# Shaping a minibinder for a molybdopterin-binding domain

A protein surface that mixes charges, exposed backbone and small nonpolar patches is awkward to bind. Polar groups need partners to replace the water they lose, while nonpolar patches need a close fit. That is the problem at this site on an oxidoreductase molybdopterin-binding domain-containing protein from Planctomycetales.

The target: MSCDVLVKVDGEVERPLELTFDDLVEIASQFQIADVSQYDSRRPGGAVTLIGLLELAQARPTARHLGLHAAADDFHASIPLEPVRERAFVIYRLDGKSLQASNGGPVRFFIPDHAACHTDEIDECANVKFIDHIELTAEPGYDNRPQDEAAHEALHRNQQSS

The starting 83-residue binder: QLPPLRGLSPEEGARVRAERAEQFRAELDEARALLAAGQEGSPRLRELLAQRRELARHSNIYASYWYRMRPLFPFLSPDEFDV

Every structure and binding effect here is computed, and none is measured. Each mutant is built from the best design so far, the incumbent, and compared with it. Swapped residues always belong to the binder.

## 1. G13->R

Q: G13, in the first helix, has no steady contact with the target. What does arginine do there?

A: It is predicted to boost binding, and this mutant becomes the incumbent. R13 lies against the target's D74 and forms a salt bridge, so the gain probably comes from reaching an acid that glycine cannot.

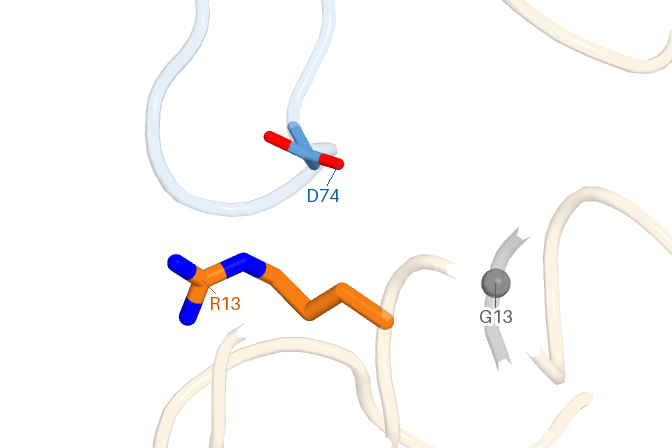
G13->R beside the target's D74, with the old residue gray, the new orange and the target blue. Each close-up shows one of several predicted models, with close polar atoms joined by dashes; the description keeps to bonds found in a majority of the models.

## 2. R17->K, S64->D, D82->P

Q: R17 hydrogen-bonds to the target's backbone at D74 and N144, S64 touches its C125 and P146, and D82 pairs with its R42 and R43. What if all three change?

A: The mutant is predicted to bind worse. K17 pairs with the target's D74 but releases N144, and R13 loses its salt bridge. D64 adds packing, while P82 loses contact. No single swap can be blamed.

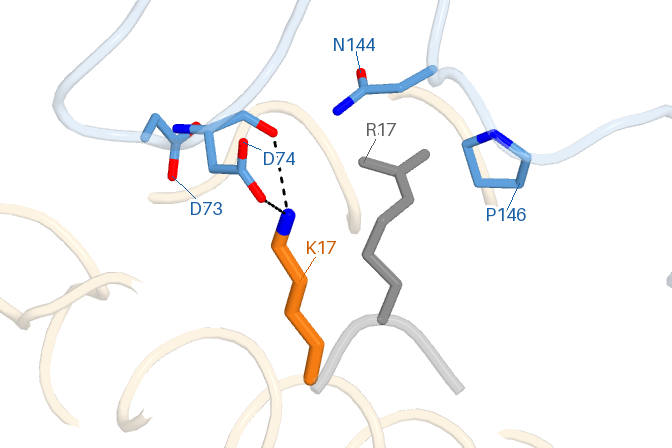
R17->K near the target's D73, D74, N144 and P146.

## 3. L5->A

Q: L5, in the opening loop, rests on the target's D73 and D74. Does its size matter?

A: Predicted binding is about the same, so the incumbent stays. A5 still touches the target's D74, and leucine presumably gains little from lying against acids.

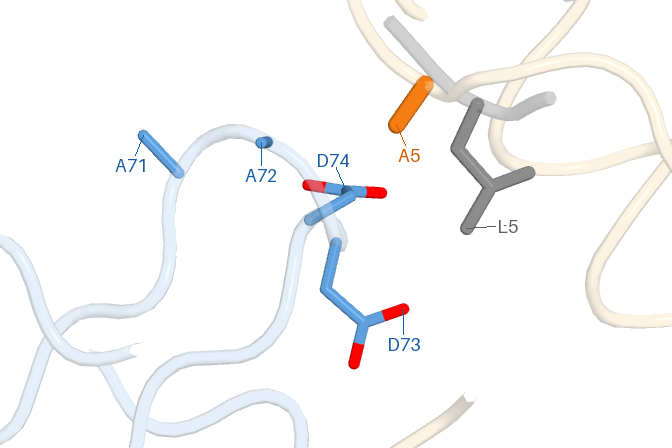
L5->A beside target residues A71 to D74.

## 4. F24->R, D79->Q

Q: F24, in the first helix, has no steady target contact, and D79, in the tail, touches the target's R42. How do arginine and glutamine fare?

A: Together they are predicted to diminish binding. R24 finds the target's E153 and Q79 stays on R42, but the binder shifts and R17 loses its backbone hydrogen bonds. The new salt bridge may not repay that disturbance.

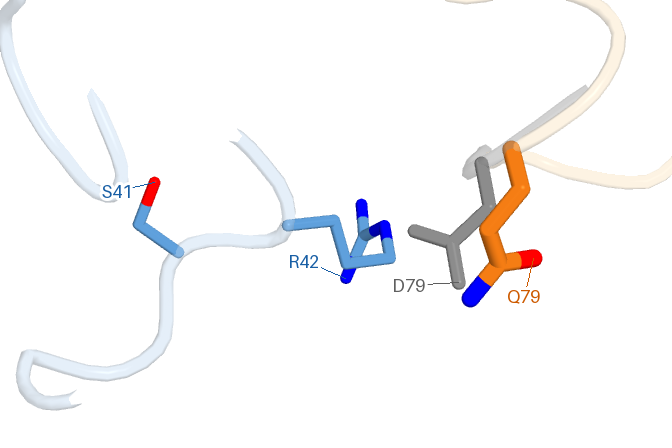
D79->Q near the target's S41 and R42.

## 5. R17->N, S59->W

Q: R17 holds the target's backbone at D74 and N144, while loop residue S59 grazes its D73, K129 and F130. What happens when one shrinks and the other grows?

A: This pair is predicted to bind worse. W59 leans on the target's D73, N17 loses contact, and R13's salt bridge disappears. Arginine's reach may matter at 17, though neither replacement there is tested alone.

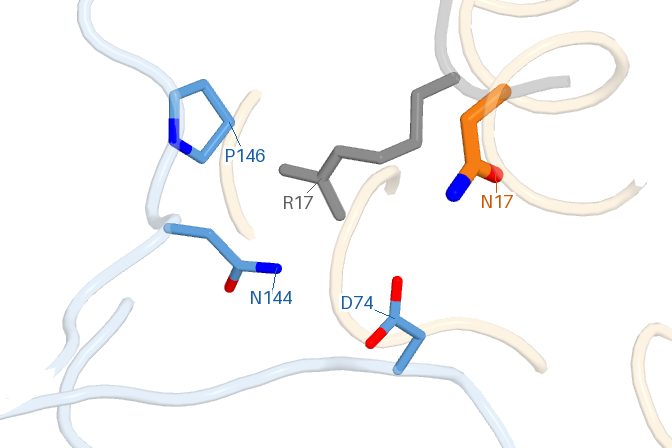
R17->N near the target's D74, N144 and P146.

## 6. F24->Y

Q: F24 has no steady partner on the target. Does a hydroxyl make a difference?

A: The prediction hardly moves, and the incumbent stands. Y24 finds no partner either, which likely explains the tie.

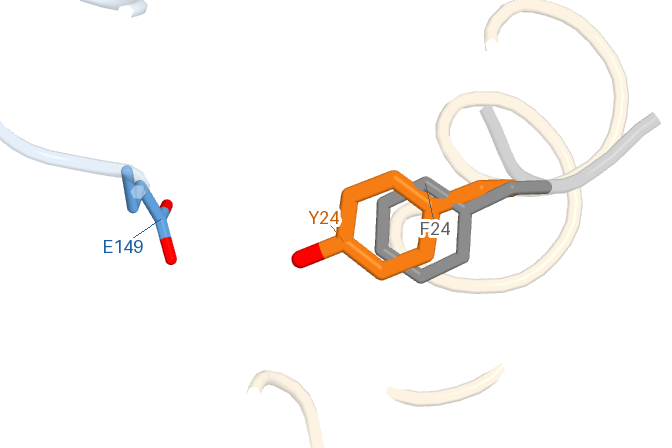
F24->Y near the target's E149.

## 7. D82->S

Q: D82, in the tail, forms salt bridges with the target's R42 and R43. What does removing its charge do?

A: Predicted binding is essentially unchanged, and D82 stays. S82 hydrogen-bonds to the target's R42 backbone and to R43, suggesting that a neutral polar group suffices.

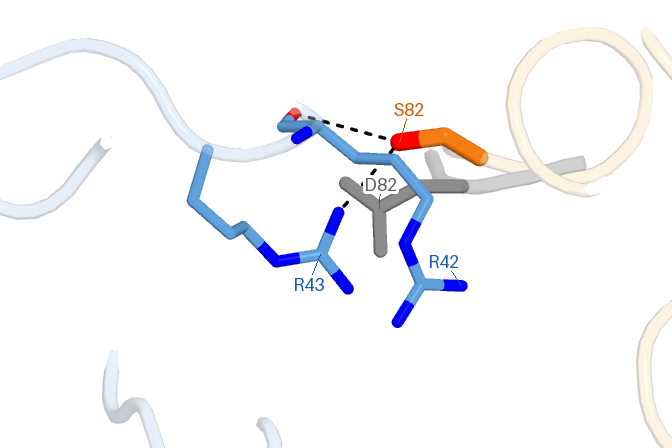
D82->S beside the target's R42 and R43.

## 8. E27->A, R68->Y, D79->E

Q: E27 has no steady target contact, R68 in the third helix touches the target's P146 and hydrogen-bonds to its backbone, and D79 touches its R42. How does this trio fare?

A: It is predicted to bind better, and all three swaps carry forward. Y68 keeps the hydrogen bond and packs against the target's C125 and A151. A27 makes no contact and E79 stays on R42. A ring covering small nonpolar residues is a plausible cause, but it is not isolated.

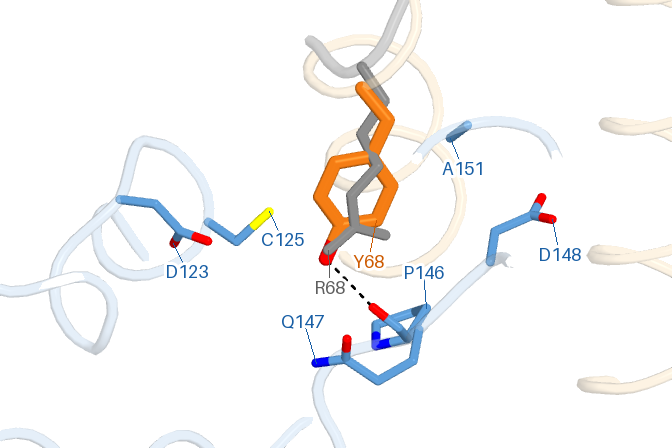
R68->Y among the target's D123, C125, P146 to D148 and A151.

## 9. R32->L, Y68->F

Q: R32 hydrogen-bonds to the target's A150 backbone but sits near its like-charged R157. Y68 touches the target's C125 and A151 and bonds to its P146 backbone. What do nonpolar replacements do?

A: They are predicted to diminish binding sharply, with no reliable bound arrangement to inspect. Both remove side-chain hydrogen bond donors, and either loss could matter.

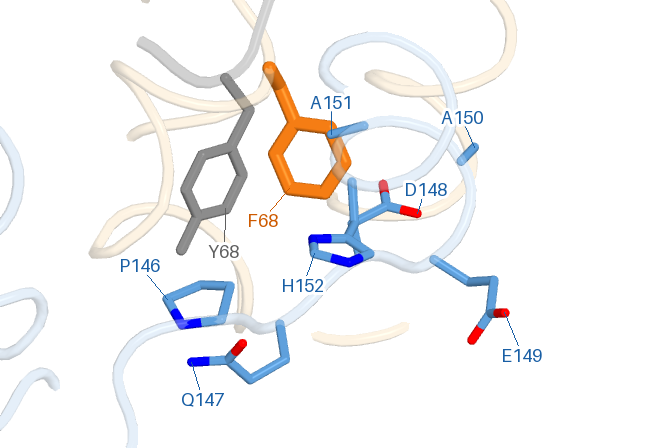
Y68->F laid onto the earlier design's pose, near target residues P146 to H152.

## 10. R32->F, S59->K

Q: R32 bonds to the target's A150 backbone, and S59 only brushes its D73 and F130. What about phenylalanine and lysine?

A: The mutant is predicted to bind far worse, and its placement is too uncertain to read contacts. Losing R32 is common to this mutant and the previous one, which implicates it without settling the matter.

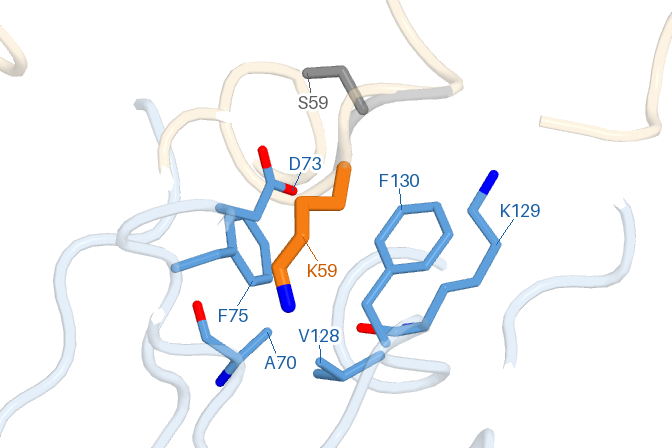
S59->K laid onto the earlier design's pose, near the target's D73, F75, K129 and F130.

## 11. R52->M, S64->Y

Q: R52, in the second helix, has no steady target contact, while S64, in the third, touches the target's C125 and P146. What do methionine and tyrosine bring?

A: A boost in predicted binding makes this the incumbent. Y64 adds packing on the target's A151 and hydrogen bonds to its Q147 backbone and D148. The binder shifts, bringing R6 to the target's backbone at V5 and L6. M52 makes no contact, so tyrosine's ring and hydroxyl are the likelier contributors.

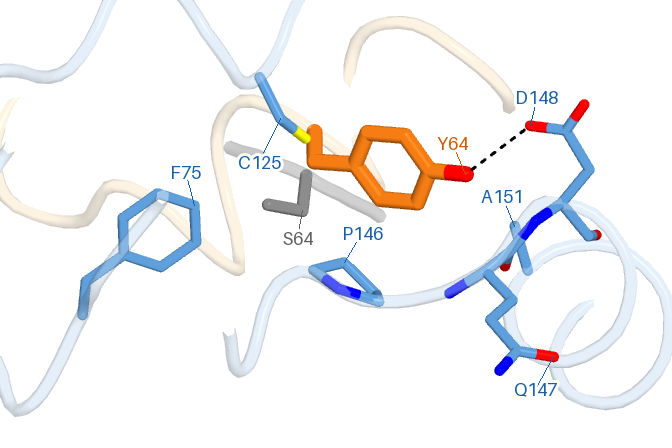
S64->Y among the target's F75, C125, P146 to D148 and A151.

## 12. R57->G, H58->P, I61->V

Q: R57 hydrogen-bonds to the target's S102 and K129, H58 touches its A101 and S102, and I61 touches its F75. What follows from changing all three?

A: Predicted binding falls steeply. G57 keeps the backbone bond to the target's K129 and V61 stays on F75, but the S102 contacts vanish. Adjacent glycine and proline may unsettle the end of the second helix.

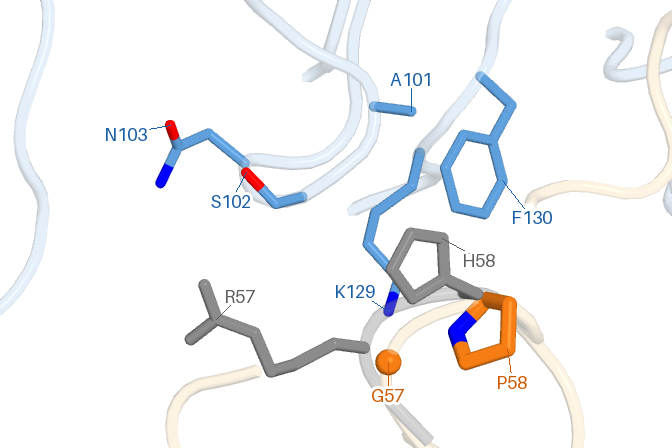
R57->G and H58->P near the target's A101 to N103, K129 and F130.

## 13. R57->A, Y67->R

Q: R57 contacts the target's S102 and bonds through its own backbone to K129, while Y67 touches the target's E124. How do alanine and arginine compare?

A: The mutant is predicted to bind better and takes over. A57 keeps the backbone bond, so the long side chain seems dispensable. R67 rests on the target's E124, where positive charge may help, though no salt bridge appears. The binder's D29 and R32 also gain hydrogen bonds to the target's N158 and L155 backbone, respectively.

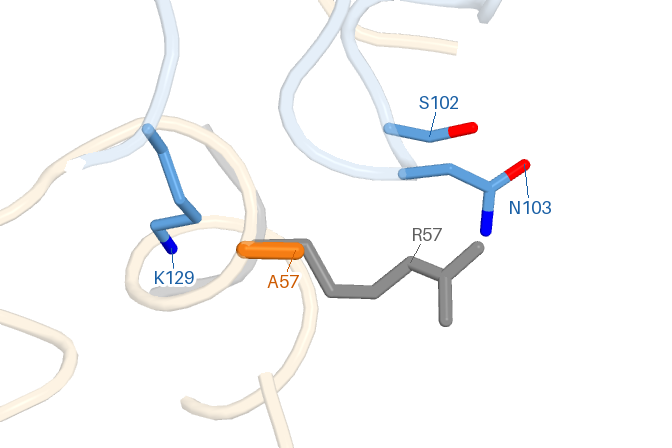
R57->A near the target's S102, N103 and K129.

## 14. P4->S, R6->Y

Q: P4 grazes the target's A101. R6 bonds to the target's backbone at L6 and I131 and touches its P106 and D132. What do serine and tyrosine do here?

A: They are predicted to diminish binding greatly. S4 still grazes the target's A101, but Y6 keeps only P106. Tyrosine probably cannot replace arginine's several donors, though losing proline's stiffness may contribute.

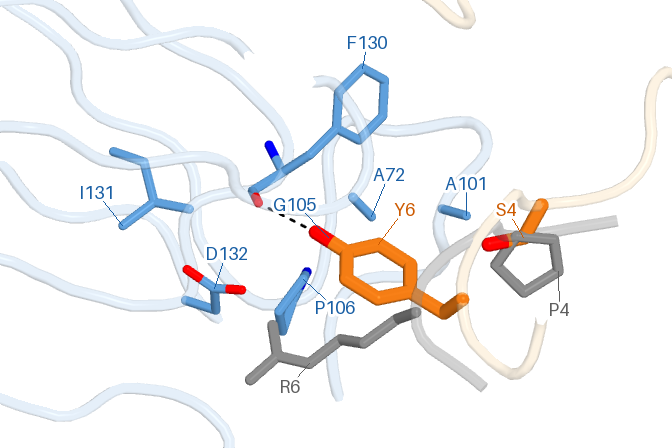
R6->Y and P4->S near the target's A101, P106, I131 and D132.

## 15. Y65->W

Q: Y65, in the third helix, sits on the target's A151. What does a larger ring do?

A: It is predicted to bind worse. W65 adds packing on the target's A154 and L155, but the binder's R32 and Y64 lose hydrogen bonds to target backbone. The bulk seems to displace useful neighbors.

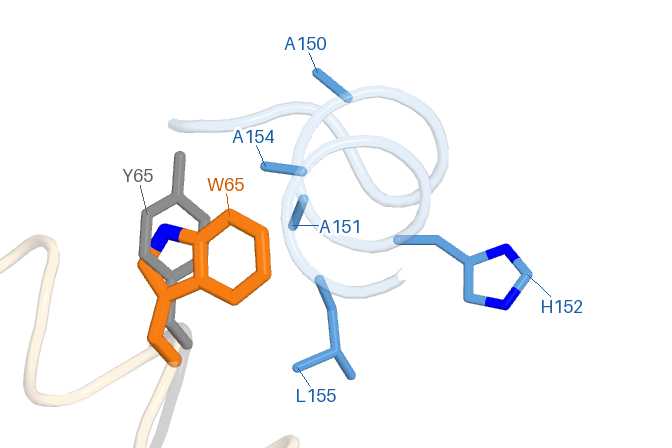
Y65->W beside the target's A150 to H152, A154 and L155.

## 16. N60->P, L76->R

Q: N60 hydrogen-bonds to the target's D73 and K129 and packs on its F75 and F130, while L76 has no steady contact. What about proline and arginine?

A: The predicted loss of binding is large. R76 finds no partner, and P60 keeps some packing but no hydrogen bonds. Proline lacks both a backbone NH and a side-chain amide, making it the likelier cause.

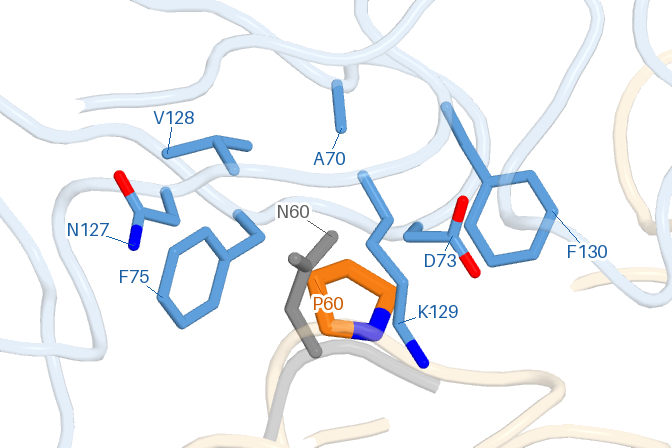
N60->P among the target's D73, F75, K129 and F130.

## 17. R13->E

Q: R13 now rests on the target's A72. What does reversing its charge do?

A: This mutant is predicted to bind far worse. E13 loses contact, the binder shifts, and R6 leaves the target's L6. Repulsion from the target's nearby D73 and D74 would fit both this result and arginine's advantage over glycine.

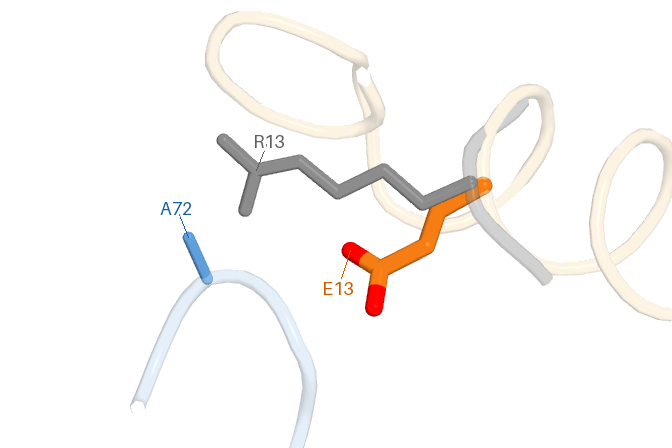
R13->E near the target's A72, with the old binder laid onto the new pose.

## What this target wants

Mutant 13 is the best design, with a confidently modelled interface, and is predicted to bind far better than the start. It carries G13->R, E27->A, R52->M, R57->A, S64->Y, Y67->R, R68->Y and D79->E.

Its sequence: QLPPLRGLSPEERARVRAERAEQFRAALDEARALLAAGQEGSPRLRELLAQMRELAAHSNIYAYYWRYMRPLFPFLSPEEFDV

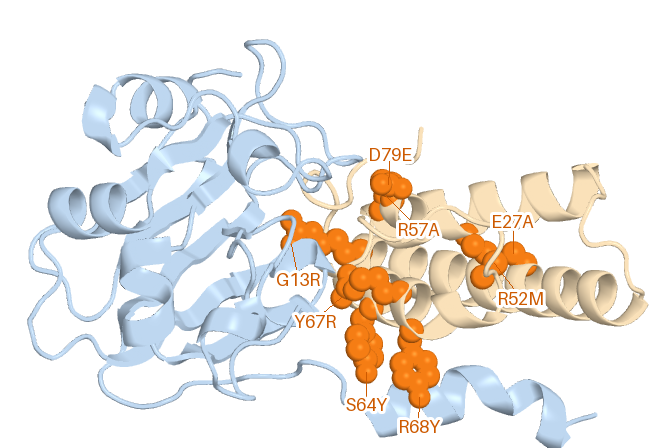
The final complex, with the target pale blue, the binder pale orange and changed side chains as orange spheres.

The predictions most clearly favor arginine at binder position 13, near the target's acidic D73 and D74. With less certainty, because these swaps come in groups, they favor keeping R6, R17 and R32 to bond with exposed target backbone, and N60 to bridge the target's D73 and K129.

In the third helix, they favor tyrosines at 64 and 68, covering the target's surface from C125 and P146 to L155, with Y64 also hydrogen-bonding to D148. Alanine suffices at 57 and arginine is accommodated at 67. Positions 5, 24 and 82 tolerate modest changes.

The predictions disfavor an acid at 13, tryptophan at 65, and mutants with a nonpolar residue at 32 or proline at 58 or 60. Extra contacts appear to help only when the surrounding hydrogen bond network holds together.